User: The target is the bacterial gliding motility lipoprotein GldH.

Target sequence: MKIKFHYFLIVFVLFNSCLKKSKNVNFINIENDIWSVTDSLFFNFKDLDSEKKYFAQLTVKHKTDYYYQNLILFLQANNQIDTLNLQLAKKNGTWNGKGAGDTRFYSKTLKNLNFDKKDSICIVVNHAMRSANTNQIREIRGVSSVGLEIIKED

Starting binder sequence: MAEPREAGDFDYSDPEELKKALAELMERFLAGMSPEDRAEFEREFAELARRLKRGEADLAEYFAFFKRWAPKMPGVSYGEYLEALVLAARLQ

The predicted pose of the binder on its target:
Amino acid sequence: MKIKFHYFLIVFVLFNSCLKKSKNVNFINIENDIWSVTDSLFFNFKDLDSEKKYFAQLTVKHKTDYYYQNLILFLQANNQIDTLNLQLAKKNGTWNGKGAGDTRFYSKTLKNLNFDKKDSICIVVNHAMRSANTNQIREIRGVSSVGLEIIKED
Amino acid sequence: MAEPREAGDFDYSDPEELKKALAELMERFLAGMSPEDRAEFEREFAELARRLKRGEADLAEYFAFFKRWAPKMPGVSYGEYLEALVLAARLQ
């Protein structure tokens, strides 16, 4: 029994070590799938090579009950704040993201982020949804998590 | 089930939309401020927006500004403040 437990623990630790190869990937859960305009998502990445160029892949995990065709985000990286208009669905309502059941994963590559040649970066994401009458949409439903992967260029 | 979905269709390139959205946010930011605080906030906020447009400010600077003024802007989030900065920078 104890020998099997130790092997299981060793295998679990080794498996987690392999997953550390993707430590440049962080997902932040949106509590109860309700994303308030007050909820800033802080993505921290460390151990970056200051002599290398990086880009990012943004992933939105959302439910099929997400109401809007698009998702507008502000993304802050160092001295740069970008506005992203993510087309989660086509005009006919079909989802652009991949997935099954009630869940979809929409991904977008971000090539213009400012990493400022540092060994770490904090990227801040907020939703920026507004109605046609410029009214702020304070809470949006149906986004389950937002993920960000920092990818080294060759 | 190919039903049309309502789009969030705010046009961040339309100056009139930007002005209206910024005015709404600024009204909320300034609501509890004295005239002296309003003048100081507006001057420094405009300068920070100008520096954002020119790529001259960084995350620490944006955060420090918000931390200093947040006690006078109850209920205003960092995300709302960033939105106002983006709007102001585009109107410069």
């Amino acid at each position: 029994m104890k020998i099997k437990f130790h092997y299981f623990l060793i295998v679990f630790v080794l498996f987690n070590s392999c997953l550390k190869k993707s430590k440049n990937v962080n997902f932040i859960n949106i509590e109860n799938d309700i994303w308030s305009v007050t909820d800033s998502l802080f993505f921290n990445f460390k151990d970056l090579d200051s002599e290398k160029k990086y880009f990012a892949q943004l992933t939105v995990k959302h439910k099929t009950d997400y109401y809007y065709q698009n998702l507008i985000l502000f993304l802050q990286a160092n001295n740069q704040i970008d506005t992203l208009n993510l087309q989660l669905a086509k005009k006919n309502g079909t989802w652009n993201g991949k997935g099954a059941g009630d869940t979809r994963f929409y991904s977008k590559t971000l090539k213009n982020l400012n990493f400022d040649k540092k060994d770490s970066i904090c990227i801040v994401v907020n939703h920026a949804m507004r109605s046609a009458n410029t009214n702020q949409i304070r809470e949006i439903r149906g986004v389950s998590s937002v993920g960000l992967e920092i990818i080294k260029e060759d | 089930m190919a039903e049309p979905r309502e789009a969030g269709d705010f046009d961040y390139s339309d100056p009139e939309e930007l002005k209206k959205a910024l005015a709404e946010l600024m009204e909320r930011f300034l609501a509890g401020m004295s005239p002296e605080d309003r003048a100081e906030f507006e001057r420094e906020f405009a300068e920070l927006a100008r520096r954002l447009k020119r790529g001259e400010a960084d995350l620490a600077e944006y955060f420090a500004f918000f931390k200093r003024w947040a006690p006078k802007m109850p209920g205003v989030s960092y995300g709302e403040y960033l939105e106002a900065l983006v709007l102001a920078a585009r109107l410069q």

Reply: Every structure and outcome here comes from prediction, so "better" and "worse" describe computed interfaces and not measured affinities.

User: What happens when the binder receives p.Asp58Leu and p.Glu83Arg?

Reply: This variant is predicted to bind worse than the starting design, which remains the reference. A loop acid becomes hydrophobic, and a charge in helix 4 is reversed. Neither design has a reliable placement on the target, so contacts cannot explain the difference.

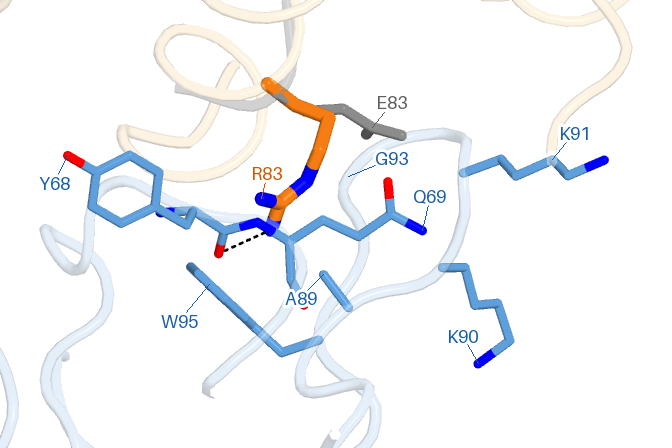
The binder's p.Glu83Arg edit, with the old binder overlaid on the new pose near target residues including Tyr68, Gln69 and Trp95, shows the old side chain in gray, the new one in orange and the target in blue. Only one of the repeated predictions is pictured each time, with dashes for its possible hydrogen bonds; only those that persist from model to model count as bonds in the text.

User: What about p.Tyr12Glu with p.Val86Pro?

Reply: The modelled interface deteriorates, and both edits are dropped. The binder trades an aromatic loop residue for an acid and gains a proline in helix 4. Proline lacks the backbone NH that a helix relies on, so it may disturb the fold, but the docking is uncertain and neither edit is tested alone.

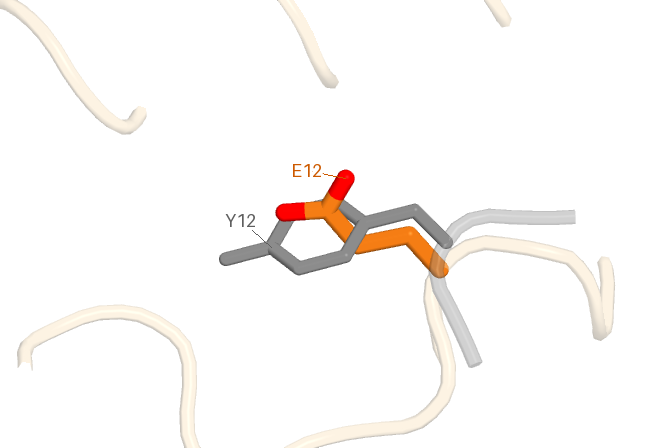
The p.Tyr12Glu edit is shown with the old binder overlaid on the new pose and no target residue close enough to draw.

User: How do p.Ala2Arg, p.Leu25Ile and p.Glu83Asp fare together?

Reply: They are predicted to bind worse, so the reference stays. The binder gains a positive charge near its N terminus, a β-branched residue in helix 1 and a shorter acid in helix 4. Isoleucine and aspartate generally suit helices less well than the residues they replace, though without a trustworthy pose the cause is unresolved.

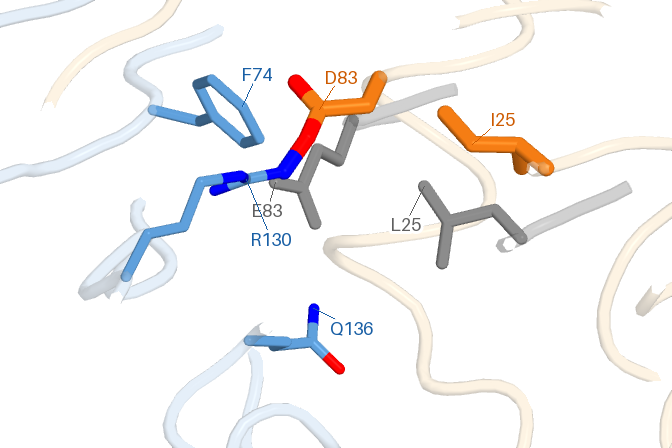
The p.Glu83Asp and p.Leu25Ile edits are shown with target Phe74, Arg130 and Gln136.

User: What does p.Gly79Ala do by itself?

Reply: Predicted binding is about the same, and the edit is not kept. Alanine usually steadies a helix better than glycine does, but adding this methyl group to the binder's helix 4 leaves its position on the target unsettled.

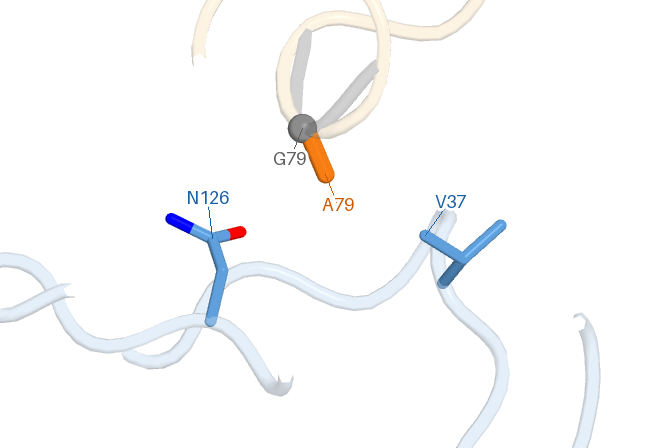
The p.Gly79Ala edit is shown near target Val37 and Asn126, with the old binder overlaid on the new pose.

User: And p.Ala57Glu?

Reply: The modelled interface deteriorates, so the reference keeps Ala57. Since this edit stands alone, the predictions prefer alanine to the longer, charged glutamate at this binder loop position. There are no dependable contacts to show why.

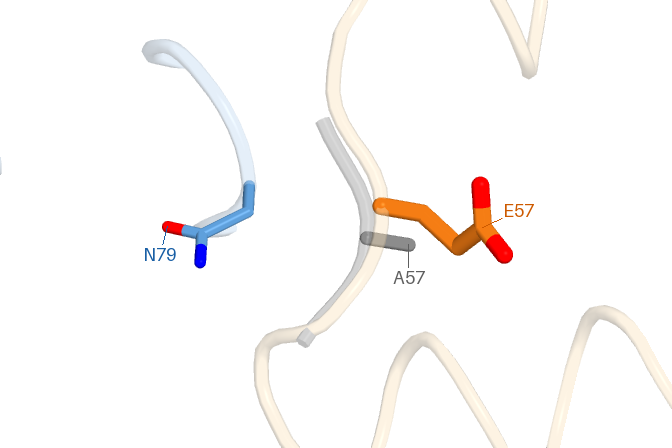
The p.Ala57Glu edit is shown with target Asn79.

User: Suppose the binder takes p.Glu24Thr and p.Leu25Glu.

Reply: That variant is predicted to bind worse and is set aside. In effect, an acid moves one position along helix 1, displacing a leucine and leaving threonine behind. This points the charge in a different direction, but the pose is doubtful before and after, so no particular interaction can be blamed.

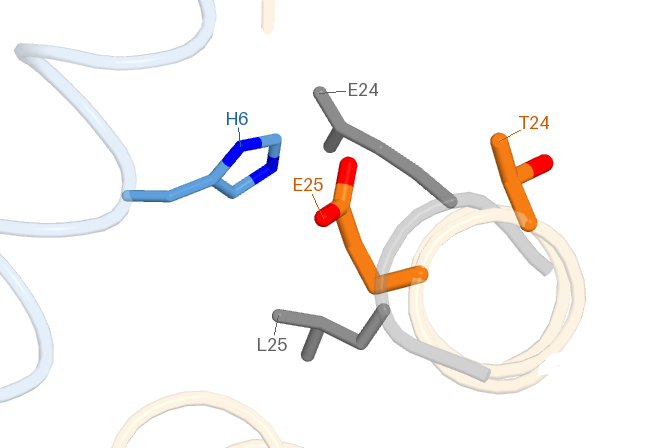
The p.Leu25Glu and p.Glu24Thr edits are shown near target His6, with the old binder overlaid on the new pose.

User: What comes of p.Ala7Ser with p.Glu80Asp?

Reply: The modelled interface deteriorates, and neither edit is retained. Serine adds a hydroxyl to the binder's N-terminal loop, while aspartate keeps the negative charge in helix 4 but shortens its reach. The docking is too uncertain to say which matters.

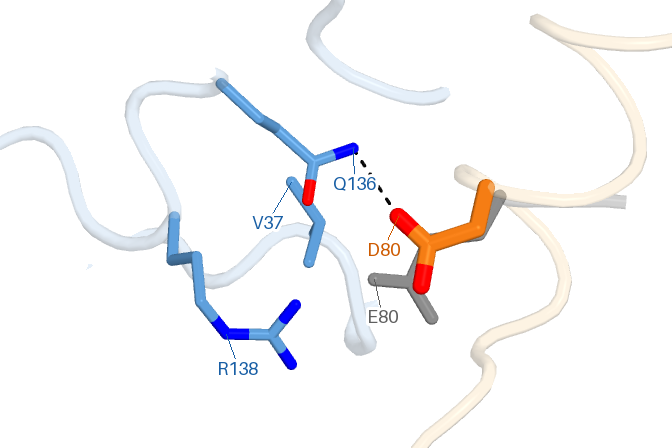
The p.Glu80Asp edit is shown with target Val37, Gln136 and Arg138.

User: How about p.Glu6Gly and p.Arg28Ser?

Reply: This pair is predicted to bind worse, leaving the starting design as the reference. The binder loses an acid from its N-terminal loop and a base from helix 1, both replaced by small residues that allow more flexibility. No reliable contacts are available to account for the result.

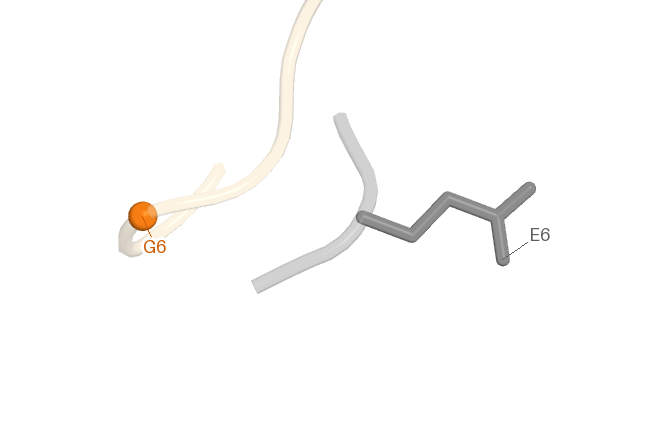
The p.Glu6Gly edit is shown with the old binder overlaid on the new pose and no target residue near enough to draw.

User: What is the effect of p.Leu52Gln with p.Asp58Ser?

Reply: The modelled interface improves, and this variant becomes the reference. The binder now has a credible placement on the target. Its Gln52, in helix 2, lightly contacts target Asn79 and Ile81, and its loop residue Ser58 grazes target Asn79.

Neutral polar side chains may suit the surroundings of that asparagine better than the earlier leucine and aspartate. The contacts are faint, however, and the credit cannot be divided between the edits.

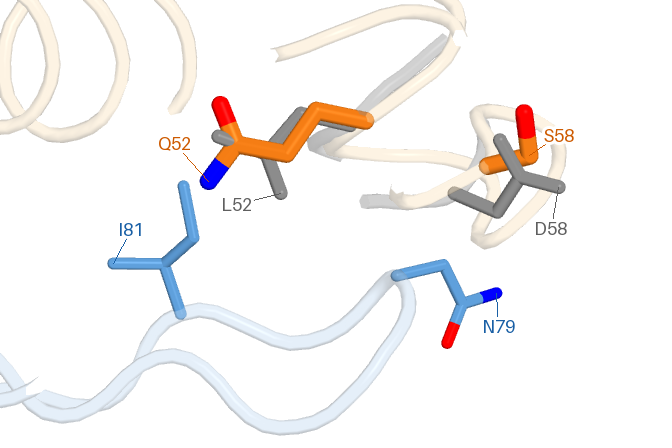
The p.Leu52Gln and p.Asp58Ser edits are shown with target Asn79 and Ile81, with the old binder overlaid on the new pose.

User: From that reference, what do p.Phe10Asn and p.Lys20Tyr do?

Reply: The variant is predicted to bind far worse, and both edits are discarded. In the reference, the binder's loop residue Phe10 rests against target Arg130 and Thr134, and Lys20 in helix 1 also lies against that threonine. After the edits, the binder has no dependable pose.

Asparagine cannot supply the broad nonpolar face of a phenyl ring, and tyrosine puts a rigid ring where a flexible, charged chain was. Either change could spoil the fit against this target loop.

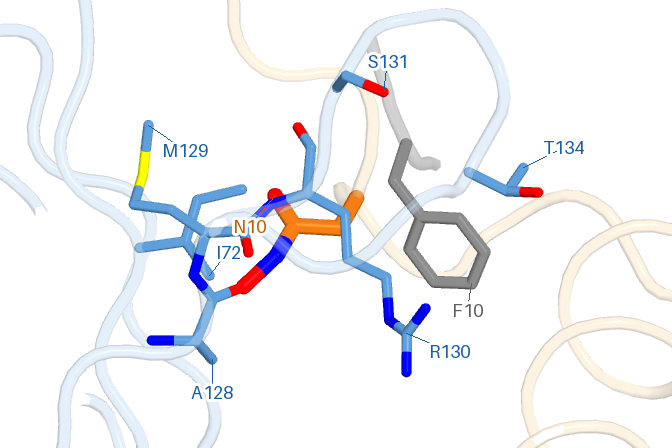
The p.Phe10Asn edit is shown with target Ile72, Ala128, Met129, Arg130, Ser131 and Thr134.

User: What about p.Glu17Gln alone?

Reply: It is predicted to bind better and is carried into the new reference. In the binder's helix 1, Glu17 only brushes target Thr134, whereas Gln17 sits firmly against it. The two side chains are nearly the same size, so the likely explanation is charge: a neutral amide is easier to partly shield from water than a carboxylate.

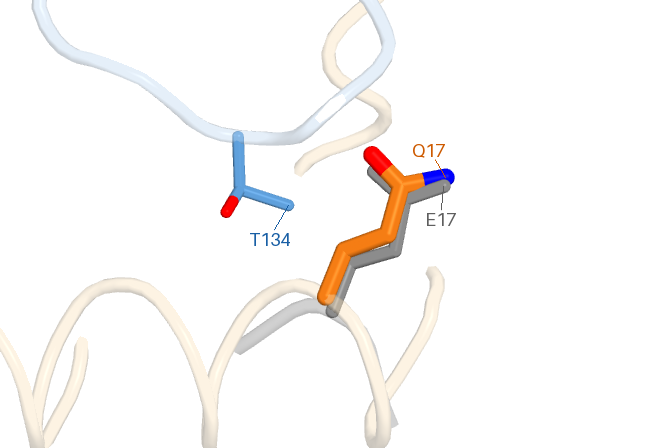
The p.Glu17Gln edit is shown with target Thr134.

User: How does the binder respond to p.Glu3Pro and p.Gly55Asn?

Reply: The modelled interface improves, and both loop edits join the reference. Binder Glu3 has marginal contact with target Asn92 and Gly93, and Pro3 keeps only the touch on Gly93. Binder position 55 makes a backbone hydrogen bond to target Asn79 as either glycine or asparagine. Elsewhere, binder Asp9 gains a hydrogen bond to the backbone of target Ala132.

Both substitutions restrict backbone motion and might help the loops settle, but the contacts at the edited positions do not explain the gain.

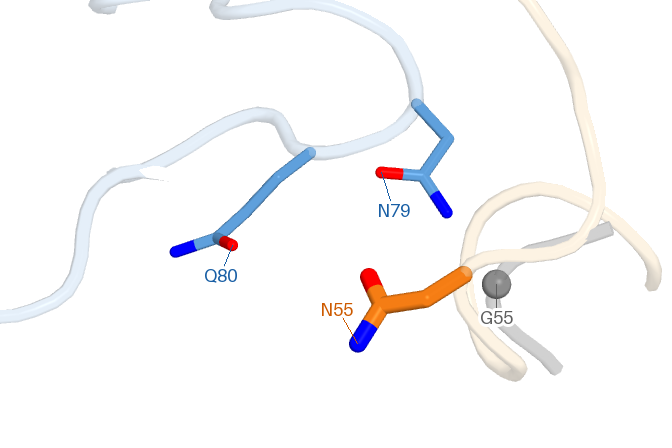
The p.Gly55Asn edit is shown with target Asn79 and Gln80.

User: What happens with p.Phe10Tyr and p.Glu24Asp?

Reply: The modelled interface deteriorates sharply, so the reference is unchanged. Before the edits, binder Phe10 lies against target Arg130 and Thr134, and binder Glu24 in helix 1 forms a salt bridge with that same arginine. Afterwards the binder can no longer be placed reliably.

Tyrosine adds a hydroxyl that needs room and a partner, while aspartate may be too short to hold the salt bridge. Both variants that replace Phe10 lose the pose, which suggests a demanding site, although each carries another edit.

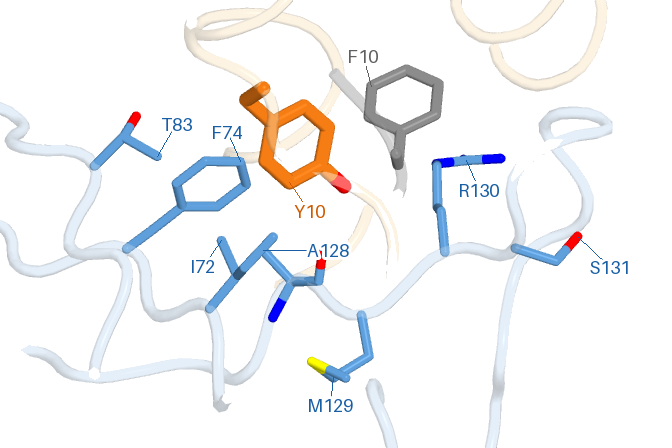
The p.Phe10Tyr edit is shown with the variant overlaid on the earlier design's pose, among target residues including Ile72, Phe74, Ala128 and Arg130.

User: And p.Ala57Gly with p.Tyr78Leu?

Reply: This variant is predicted to bind far worse and is not kept. Binder Tyr78, in helix 4, hydrogen-bonds to target Gln76 and leans on target Val124, both in strands. Leu78 loses those contacts and meets target Phe42 instead. In the binder's loop, Ala57 skims target Asn78 and Asn79, while Gly57 reaches only Asn79. Binder Leu82 also loses its packing against target Gln76, although binder Glu83 gains a hydrogen bond to target Gln136.

Leucine has no hydroxyl to offer the glutamine, so weaker anchoring on these strands is a plausible cause. A looser loop at position 57 may contribute too.

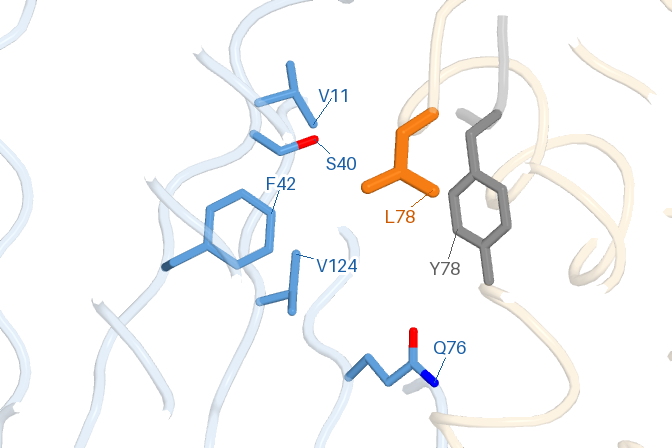
The p.Tyr78Leu edit is shown with target Val11, Ser40, Phe42, Gln76 and Val124.

User: What do p.Lys20Arg, p.Leu25Gln and p.Ala57Val do together?

Reply: The modelled interface improves greatly, and this variant becomes the reference. The edited binder residues keep their partners: Arg20 lies against target Thr134, Gln25 stays in light contact with target Arg130 and Gln136, and Val57 still skims target Asn78 and Asn79. The gains appear in the binder's helix 4, where Leu82 now presses on target Ile81 and Glu83 hydrogen-bonds to target Gln136.

The edits may seat the binder more snugly, but none can be credited individually. That hydrogen bond also appears in the previous, much poorer variant, so it is not sufficient by itself.

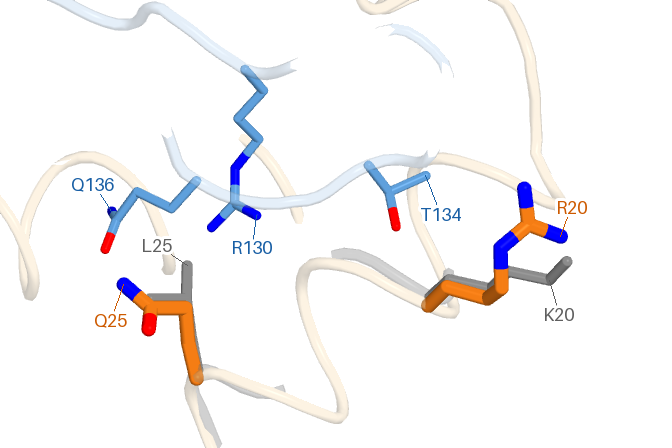
The p.Lys20Arg and p.Leu25Gln edits are shown with target Arg130, Thr134 and Gln136.

User: Which design is best overall?

Reply: The latest reference is, with a confidently modelled interface and far better predicted binding than the start. It carries p.Glu3Pro, p.Glu17Gln, p.Lys20Arg, p.Leu25Gln, p.Leu52Gln, p.Gly55Asn, p.Ala57Val and p.Asp58Ser.

Final binder sequence: MAPPREAGDFDYSDPEQLKRALAEQMERFLAGMSPEDRAEFEREFAELARRQKRNEVSLAEYFAFFKRWAPKMPGVSYGEYLEALVLAARLQ

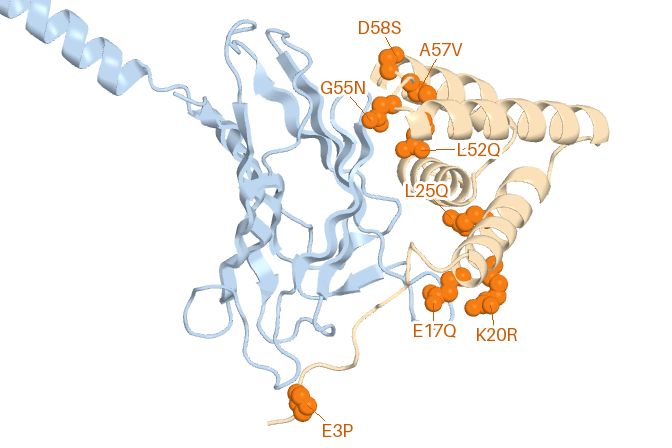
The whole final complex is shown with the target in pale blue, the binder in pale orange and the side chains that differ from the start as orange spheres.

User: What does this target want from a binder?

Reply: The predictions favor close packing and charge pairing around the target loop bearing Arg130 and Thr134. Binder Phe10 and Ala21 lie against the arginine, while binder Glu24 and Glu83 form salt bridges with it. The threonine is covered by binder Phe10, Gln17 and Arg20, and the preference for glutamine over glutamate at position 17 is shown by a lone edit. Nearby, binder Glu80 pairs with target Arg138, although binder Arg28 brings a like charge close to it.

On the target's strands, the model favors aromatic and aliphatic side chains. Binder Tyr12 covers target Ile72, Phe74 and Thr83, and binder Val86 also meets Phe74. Binder Phe63 contacts target Phe42, while binder Leu59, Tyr62 and Leu82 cover the patch around target Gln76 and Ile81. Binder Tyr78 and Arg90 add hydrogen bonds to target Gln76 and Thr83, respectively. Around target Asn79, uncharged residues and a backbone hydrogen bond from binder position 55 are favored.

The predictions argue against glutamate at binder position 57. They also discourage replacing Phe10, Tyr12 or Tyr78, shortening the glutamates at 24, 80 or 83, reversing the charge at 83, or putting proline at 86, though these warnings all come from combined edits and are less certain.